A tryptophan on a strand of the target, glucokinase regulatory protein from Klebsiella, is the landmark of this binding site. Around it lie hydrophobic helix faces, a loop bearing a tyrosine and another loop rich in arginine.

Target sequence, possibly a single domain: MSSSLTASMQARRHPETTHIDRLATADMLAMLHQDDKQISEAVGACLPDIARLIDIATATISRGGRLVIIGAGASGRTAIEAVSDYSPEGKHALVGLIAGGQTAAMAERETAANNYDLGAFELQSLDFSNRDMLLALTVSGKTPWVWGAMRHAWSLGAPIAVITSSRPARRRSWRISLLLRRPGRRRWRG

The binder is a 90-residue miniprotein with two helices.

Starting sequence: MSEEEKEEIKEEIEQVEEELEKTKNKIQSLEAKILSTILDRIMAGVNPENADPEEVKKLEDALVEHLYQLQKEFKIEPFLEYLKEKLENL

Structure prediction before any mutation:
């Protein structure tokens, strides 16, 4: 009956960690506040990447391109809502996309989120080009629709920024990735 | 497993589910705030090197809180699944 949590604690700690199953929920939740220094350091490391994201996006808009902000589920709703808050002039420079579309039922959006080819298709439908910039919002970093869109933008040589919190082998950390195509390089780096 | 133990686990599940829901709502709200802050700077043409220090701190504070809530979610979810499996295997 040992849980994966108990096994994980035993792999890293001596018997004193075997008490985790007996901690009150309130005490467990209070222990979650202990990593503030690592958080501040991770954020500080992201600020230069945010500055580069802003510079590239500003240049894109200044030359008549668009910033296309995409996501699935909650991230996609965030993209749509953020874009909708701007004046008509801002609306022409900013585009928000949610997997499956704004009017789709929730089940259709979930199906669309798993559709890799649809992501590329939706950018094609916008006439997305290397004059534009893609900003992808994905908490997991694993949304197929988002990867399809990024693959398409990459093939066109457009700048791509990704905001993600990937977790596969490490504790969660906030990441901004800038994918800028170098002259002569053709391969998708994924 | 006694009925009292089952009820304690159910109560723990409810408390943890409530905290997870609060955490998810904070994450969503913070993501909206961060994105809006970034878009404001893009549309104003101000890069971080020339930005008002107060605006830079505002963005930094939102990023710190966002990452804190993400790490909280990451720790809560496995614990909730553990509790549910524990209850189910009784």
């Amino acid at each position: 009956m040992s849980s994966s949590l108990t096994a994980s604690m035993q792999a890293r700690r001596h018997p004193e960690t075997t008490h985790i199953d007996r901690l009150a929920t309130a005490d467990m939740l209070a222990m979650l506040h202990q990593d503030d220094k690592q958080i501040s350091e991770a954020v500080g490391a992201c600020l230069p990447d945010i500055a580069r994201l802003i510079d590239i996006a500003t240049a894109t808009i200044s030359r008549g391109g668009r910033l296309v902000i995409i996501g699935a589920g909650a991230s996609g709703r965030t993209a749509i809502e953020a874009v909708s808050d701007y004046s008509p002039e801002g609306k022409h420079a900013l585009v928000g996309l949610i997997a499956g579309g704004q009017t789709a039922a929730m089940a259709e959006r979930e199906t669309a989120a798993n559709n890799y080819d649809l992501g590329a298709f939706e950018l094609q439908s916008l006439d997305f080009s290397n004059r534009d910039m893609l900003l992808a919002l994905t908490v997991s970093g694993k949304t197929p629709w988002v990867w399809g869109a990024m693959r398409h933008a990459w093939s066109l040589g457009a700048p791509i920024a990704v905001i993600t919190s990937s977790r596969p082998a490490r504790r969660r950390s906030w990441r901004i990735s800038l994918l800028l195509r170098r002259p002569g390089r053709r391969r998708w780096r994924g | 497993m006694s009925e009292e133990e089952k009820e304690e686990i159910k109560e723990e599940i409810e408390q943890v589910e409530e905290e997870l829901e609060k955490t998810k709502n904070k994450i969503q709200s913070l993501e909206a705030k961060i994105l809006s802050t970034i878009l404001d700077r893009i549309m104003a043409g101000v890069n971080p090197e020339n930005a008002d220090p107060e605006e830079v701190k505002k963005l930094e504070d939102a990023l710190v809180e966002h990452l804190y809530q993400l790490q909280k979610e990451f720790k809560i979810e496995p614990f909730l699944e553990y509790l549910k499996e524990k209850l189910e295997n009784l």

All structures and outcomes here are computed predictions, and none has been tested by experiment. Each trial makes one or more replacements in the baseline, the best binder so far, and only trials that improve on it are carried forward.

Trial 1. How does the starting design respond to M43Y+L63V+E73I?

Result: The set is predicted to impair binding. On binder helix 2, Leu63 reaches target Val43, Ile50 and Trp174, while the shorter valine keeps only Val43, and Ile73 gives up a salt bridge to target Arg172. On helix 1, Met43 rests against target Tyr86 and Leu94, but tyrosine only grazes Tyr86. Any of these losses could contribute.

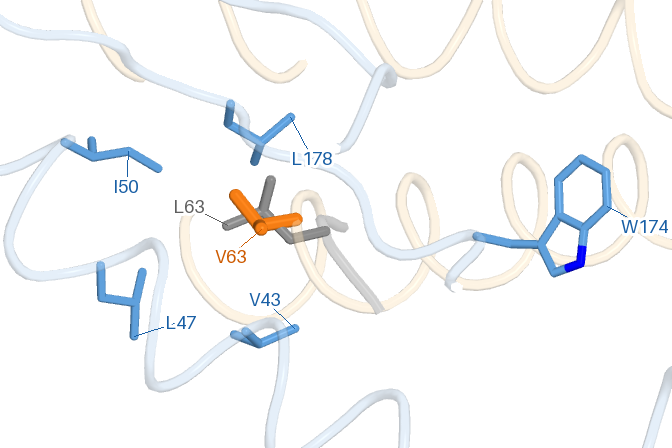
L63V near target Val43, Ile50 and Trp174, with the old side chain gray, the new one orange and target residues blue. The close-ups each come from a single predicted structure, whose polar contacts are dashed; some don't hold up in repeat predictions, and the text doesn't count them.

Trial 2. What does Q15E+R41L do on helix 1?

Result: The pair is expected to help and enters the baseline. Leu41 lies against target Ile54, as arginine did, and plausibly suits that nonpolar partner better. Position 15 loses a faint contact with target Thr25, and the binder shifts. Neither replacement can be credited alone.

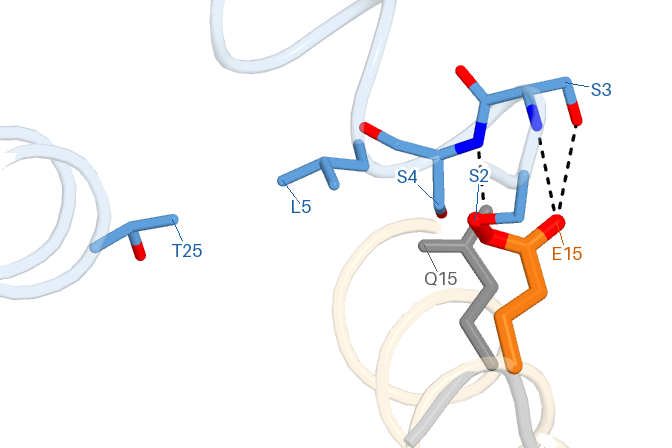
Q15E with target Ser4, Leu5 and Thr25.

Trial 3. What follows from E15L+V46Y+Y68K?

Result: Predicted binding is about the same. Lys68 on helix 2 stays against target Ile39 and adds a salt bridge to Asp36. On helix 1, Tyr46 only brushes the target where valine sat against Thr58 and Ile61, and Leu15 finds no lasting partner. Gain and loss may cancel.

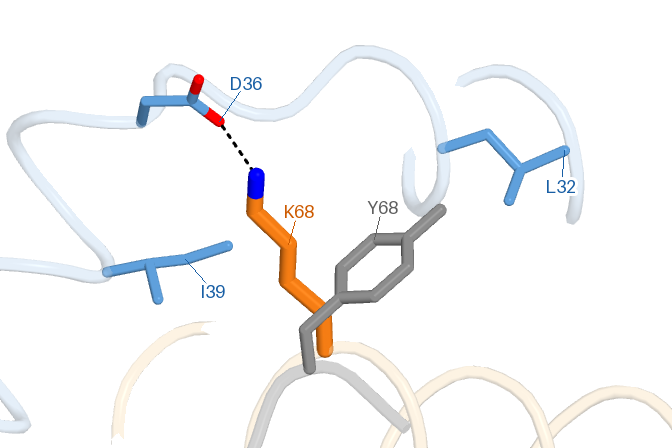
Y68K with target Leu32, Asp36 and Ile39.

Trial 4. How does E8L, early in helix 1, fare?

Result: It is expected to make little difference. Neither side chain holds on to the target. The binder shifts, gaining a salt bridge from its Glu12 to target Arg12 but losing contact between its Val46 and target Ile61.

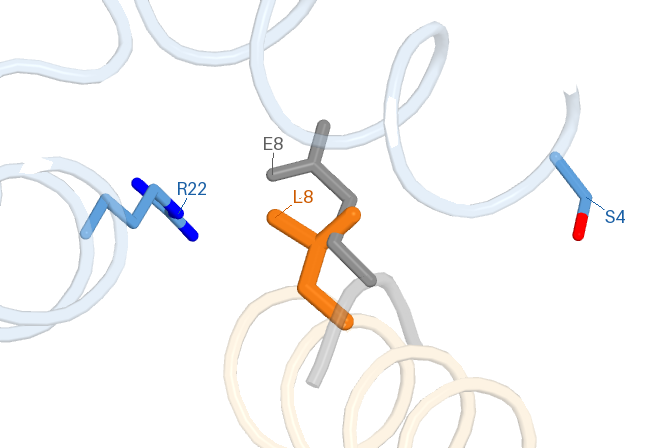
E8L with target Ser4 and Arg22.

Trial 5. What is the effect of E31Y on helix 1?

Result: This replacement is predicted to improve binding and is kept. Glu31 only skims target Thr78 and Ser165, whereas tyrosine hydrogen-bonds to Ser165 and leans on Trp174. The binder also resettles, bringing its Ile9 and Glu12 onto target His19. The benefit may come from the local contacts, the new placement or both.

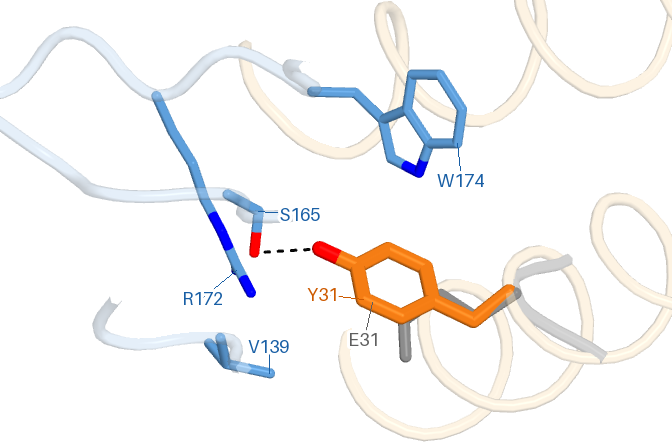
E31Y with target Ser165, Arg172 and Trp174.

Trial 6. What happens with L39V on helix 1?

Result: Modelled binding holds level. Leu39 touches target Ile69, Ala82, Tyr86 and Leu94, and valine keeps only the latter two. A smaller hydrophobic side chain seems sufficient in this baseline.

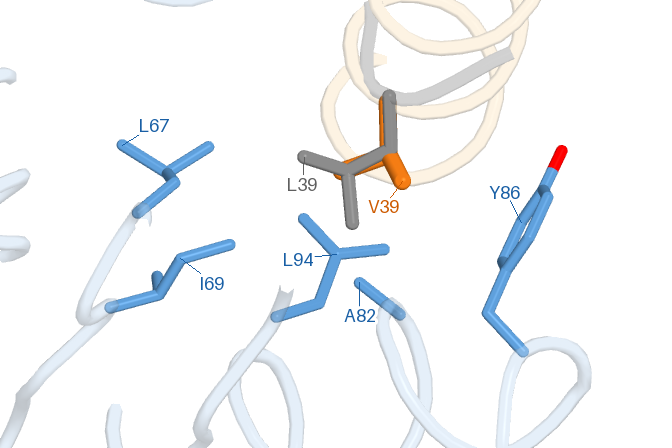
L39V with target Ile69, Ala82, Tyr86 and Leu94.

Trial 7. How does K24E+L39V compare with the baseline?

Result: No clear change is predicted. Glu24 on helix 1 forms a salt bridge with target Arg172, where lysine had no stable partner. Val39 again loses target Ile69 and Ala82, and binder Tyr31 loses its hydrogen bond to target Ser165, perhaps offsetting the new charge pair.

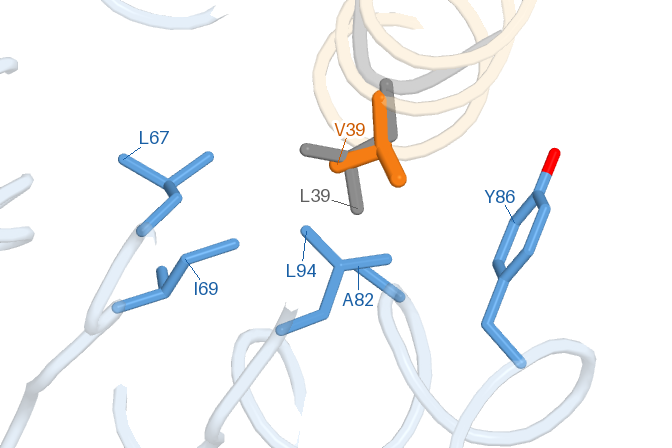
L39V among target Leu67, Ile69, Ala82, Tyr86 and Leu94.

Trial 8. What does Y68I do on helix 2?

Result: The expected effect is neutral. Tyrosine hydrogen-bonds to target Asp36 and rests on Ile39, while isoleucine merely grazes Ile39 and Val43. That hydrogen bond appears dispensable.

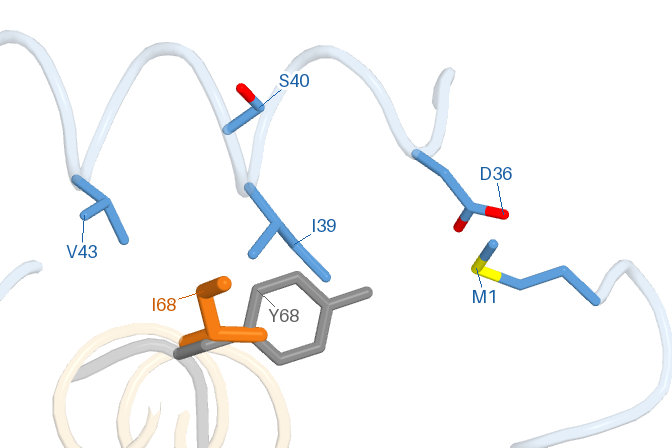
Y68I with target Asp36, Ile39 and Val43.

Trial 9. What comes of L35Y+L39T on helix 1?

Result: Binding is predicted to stay much as it is. The larger Tyr35 keeps target Thr78, leaves Ala82 and reaches Leu137, Ile163 and Trp174. Thr39 hydrogen-bonds to the backbone of target Ala82 but gives up Ile69 and Tyr86. The exchange may be roughly even.

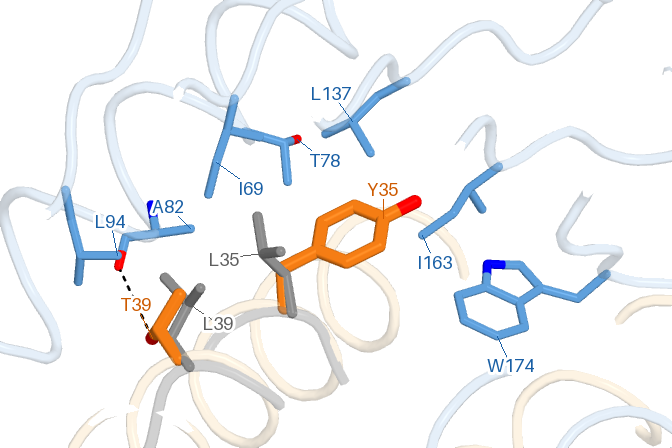
L35Y+L39T with target Thr78, Ala82, Leu94, Leu137 and Trp174.

Trial 10. How does M43L+V64S fare?

Result: The pair is expected neither to help nor to hurt. Leu43 on helix 1 retains target Tyr86 but not Leu94. On helix 2, valine sits against target Leu47, which the small, polar serine hardly reaches. Both lost contacts seem expendable here.

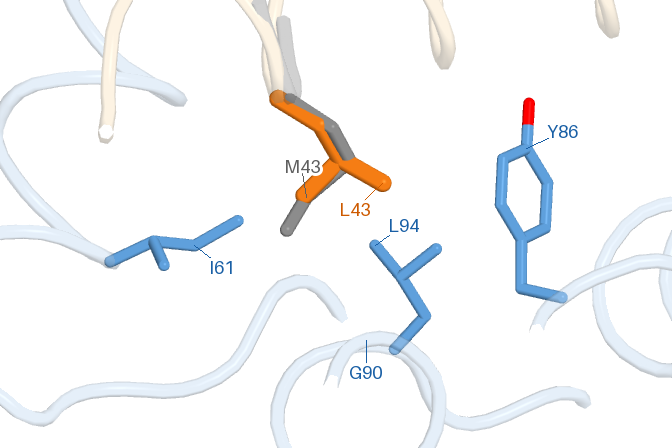
M43L with target Ile61, Tyr86 and Leu94.

Trial 11. What is the effect of E65L+F74Y on helix 2?

Result: Predicted binding is essentially unchanged. Tyr74 preserves the ring's contacts with target Arg172, Ser173 and Trp174 and adds a hydrogen bond to Ser165. Binder Tyr31 loses its own bond to that serine, so one may simply substitute for the other. Position 65 has no lasting contact in either form.

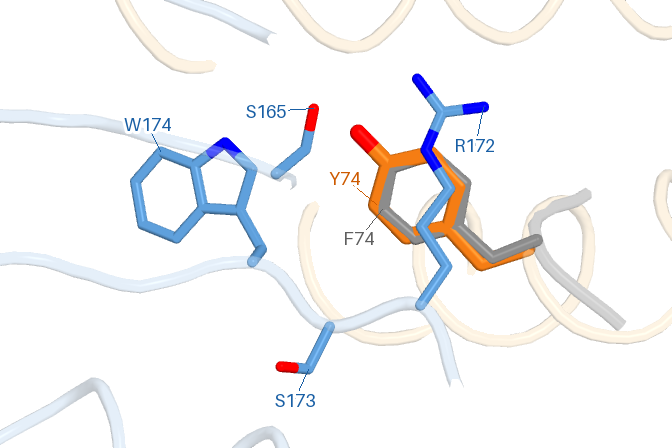
F74Y with target Ser165, Arg172, Ser173 and Trp174.

Trial 12. What happens with E12F+N47L?

Result: Together they are expected to hurt. Glu12 on helix 1 hydrogen-bonds to the backbone of target Thr18 and His19 and to the His19 side chain. Phenylalanine cannot make these bonds and lies against target Arg12 in a shifted complex. Loop position 47 has no firm contact before or after, which makes position 12 the likelier cause, though it is not isolated.

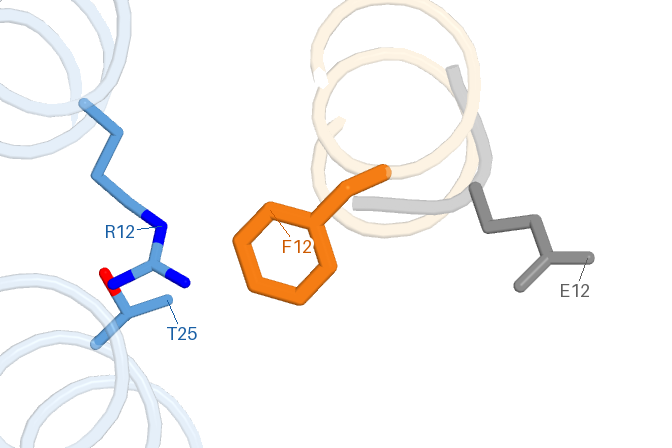
E12F with target Arg12 and Thr25, the old binder overlaid on the new pose.

Trial 13. How does the baseline respond to Y31E+L39V+P78A?

Result: This combination is predicted to impair binding. Glu31 lacks tyrosine's contacts with target Ser165 and Trp174, Val39 only skims its pocket, and position 78 on helix 2 remains unengaged. The binder shifts and loses hydrogen bonds to target His19. Since L39V alone is tolerated, the cost presumably involves the other replacements or their combination with it.

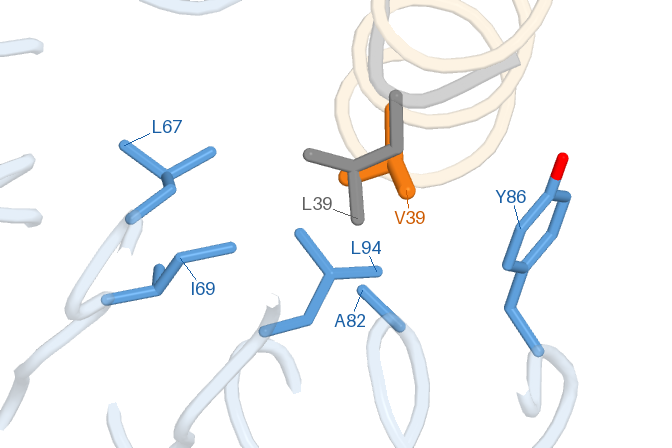
L39V beside target Ile69, Ala82, Tyr86 and Leu94.

Trial 14. What does F74E do on helix 2?

Result: It is expected to hurt. Phenylalanine spans target Arg172, Ser173 and Trp174. Glutamate keeps Trp174 and gains a salt bridge to Arg167, but the binder moves and its Glu12 loses hydrogen bonds to target His19. With tyrosine tolerated here, the position appears to prefer an aromatic ring.

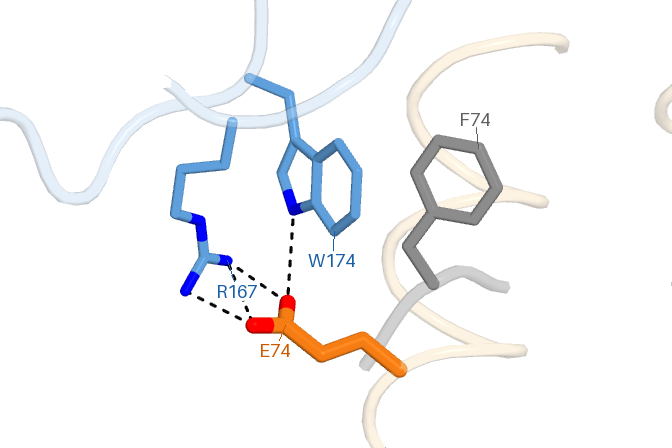
F74E with target Arg167 and Trp174, the old binder overlaid on the new pose.

Trial 15. What follows from L90Q at the binder's C-terminus?

Result: Little change in binding is predicted. Leucine touches target His19, and glutamine touches Ile20 instead. Binder Glu12 again loses its hydrogen bonds to His19, so their loss alone probably does not explain the earlier setbacks.

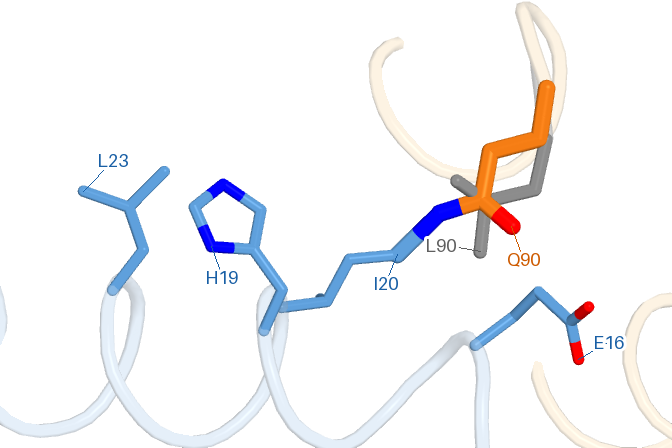
L90Q with target His19, Ile20 and Leu23.

Trial 16. How does E12L+M43E+Q71F fare?

Result: Computed binding stays on a par with the baseline. On helix 2, Gln71 meets target Ile39 and Ala42, whereas phenylalanine covers Ala42, Val43, Cys46 and Trp174. This may compensate for helix 1, where Leu12 trades its predecessor's hydrogen bonds for contact with target Met9, and Glu43 scarcely reaches target Tyr86.

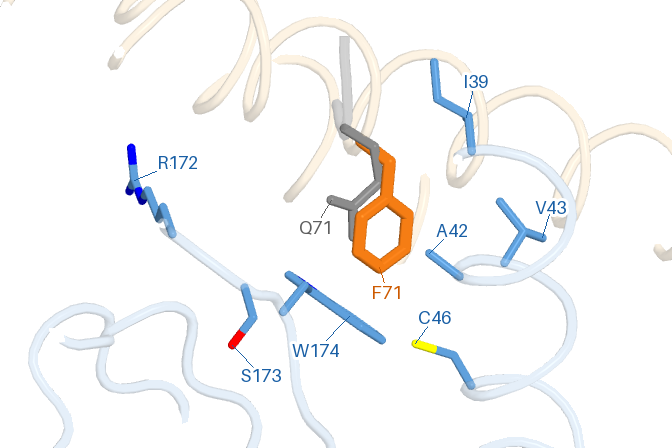
Q71F with target Ala42, Val43, Cys46 and Trp174.

Trial 17. What comes of K24E+Y31E+P78A?

Result: The set is predicted to improve binding and becomes the baseline. Glu24 forms a salt bridge with target Arg172, and Ala78 touches target Arg171 where proline had no partner. Alanine may also favor a more regular helix. This time Glu31 keeps the contacts with target Ser165 and Trp174. Trial 13 differs only in having L39V instead of K24E, which suggests that the shared replacements depend on their surroundings.

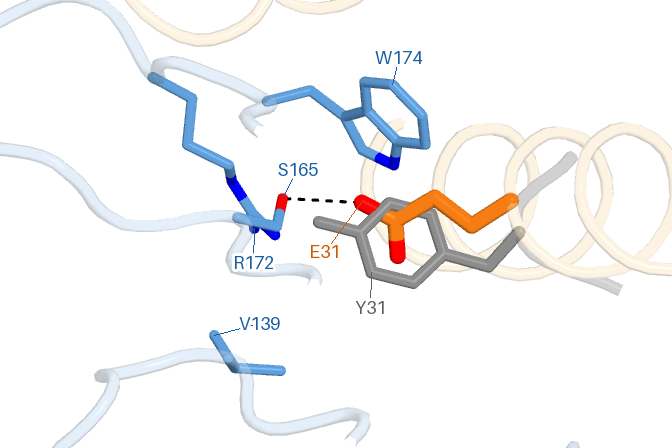
Y31E with target Ser165, Arg172 and Trp174.

Trial 18. What is the effect of E15F+E73I+Y82K?

Result: These replacements are predicted to impair binding severely. Tyr82 on helix 2 hydrogen-bonds to target Asp27 and lies against Arg170. Lysine holds neither, perhaps because the arginine repels it, and the binder shifts. Position 15 loses only a glancing contact with target Ile20, and position 73 has none to lose. Y82K is therefore the main suspect, though it is not tested alone.

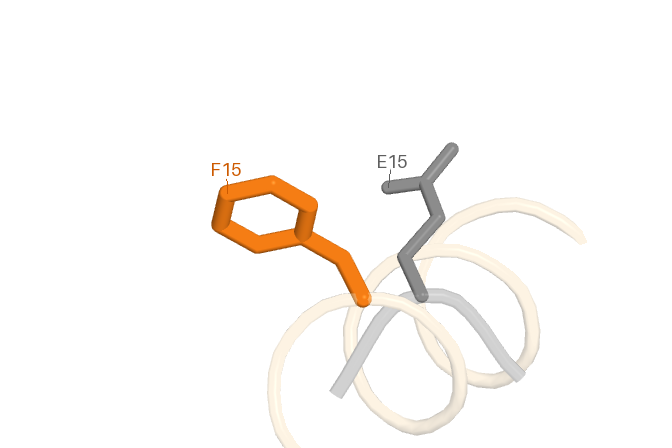
E15F, the old binder overlaid on the new pose, with no target residue near enough to draw.

The best design is that of trial 17, which is predicted to bind far better than the start. It carries Q15E+K24E+R41L+P78A, with position 31 back at its starting glutamate.

Final sequence: MSEEEKEEIKEEIEEVEEELEKTENKIQSLEAKILSTILDLIMAGVNPENADPEEVKKLEDALVEHLYQLQKEFKIEAFLEYLKEKLENL

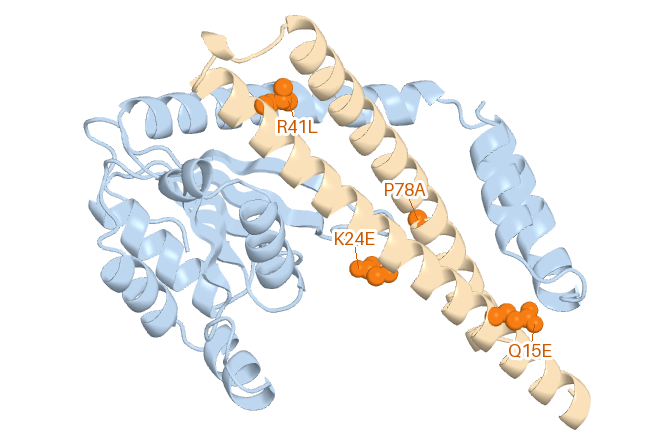
The final complex, with the target pale blue, the binder pale orange and side chains that differ from the start as orange spheres.

The predictions favor a binder whose helix 1 presents a hydrophobic face. Its Leu35, Leu39 and Met43 cover the region around target Ala82 and Tyr86, while its Ile38, Leu41, Ile42 and Val46 follow the target helix from Ile50 to Ile61. Polar contacts extend this face, with binder Glu12 at target His19 and binder Glu24 at target Arg172. Position 31 suits a side chain that can hydrogen-bond to target Ser165 while touching Trp174, which tyrosine or glutamate can do, depending on the rest of the design.

On helix 2, the favored design has an aromatic ring at 74 against target Trp174, alanine at 78 beside target Arg171, and tyrosine at 82 between target Asp27 and Arg170. Binder Glu77, Glu81 and Glu85 complement the arginine-rich loop.

The predictions argue against glutamate at 74 and, less certainly because other replacements accompany them, against lysine at 82, phenylalanine at 12 and valine at 63. They show no benefit from hydrophobic side chains at positions that miss the target, such as 8 and 65, and they do not reliably reward an added hydrogen bond or salt bridge when another contact is lost in exchange.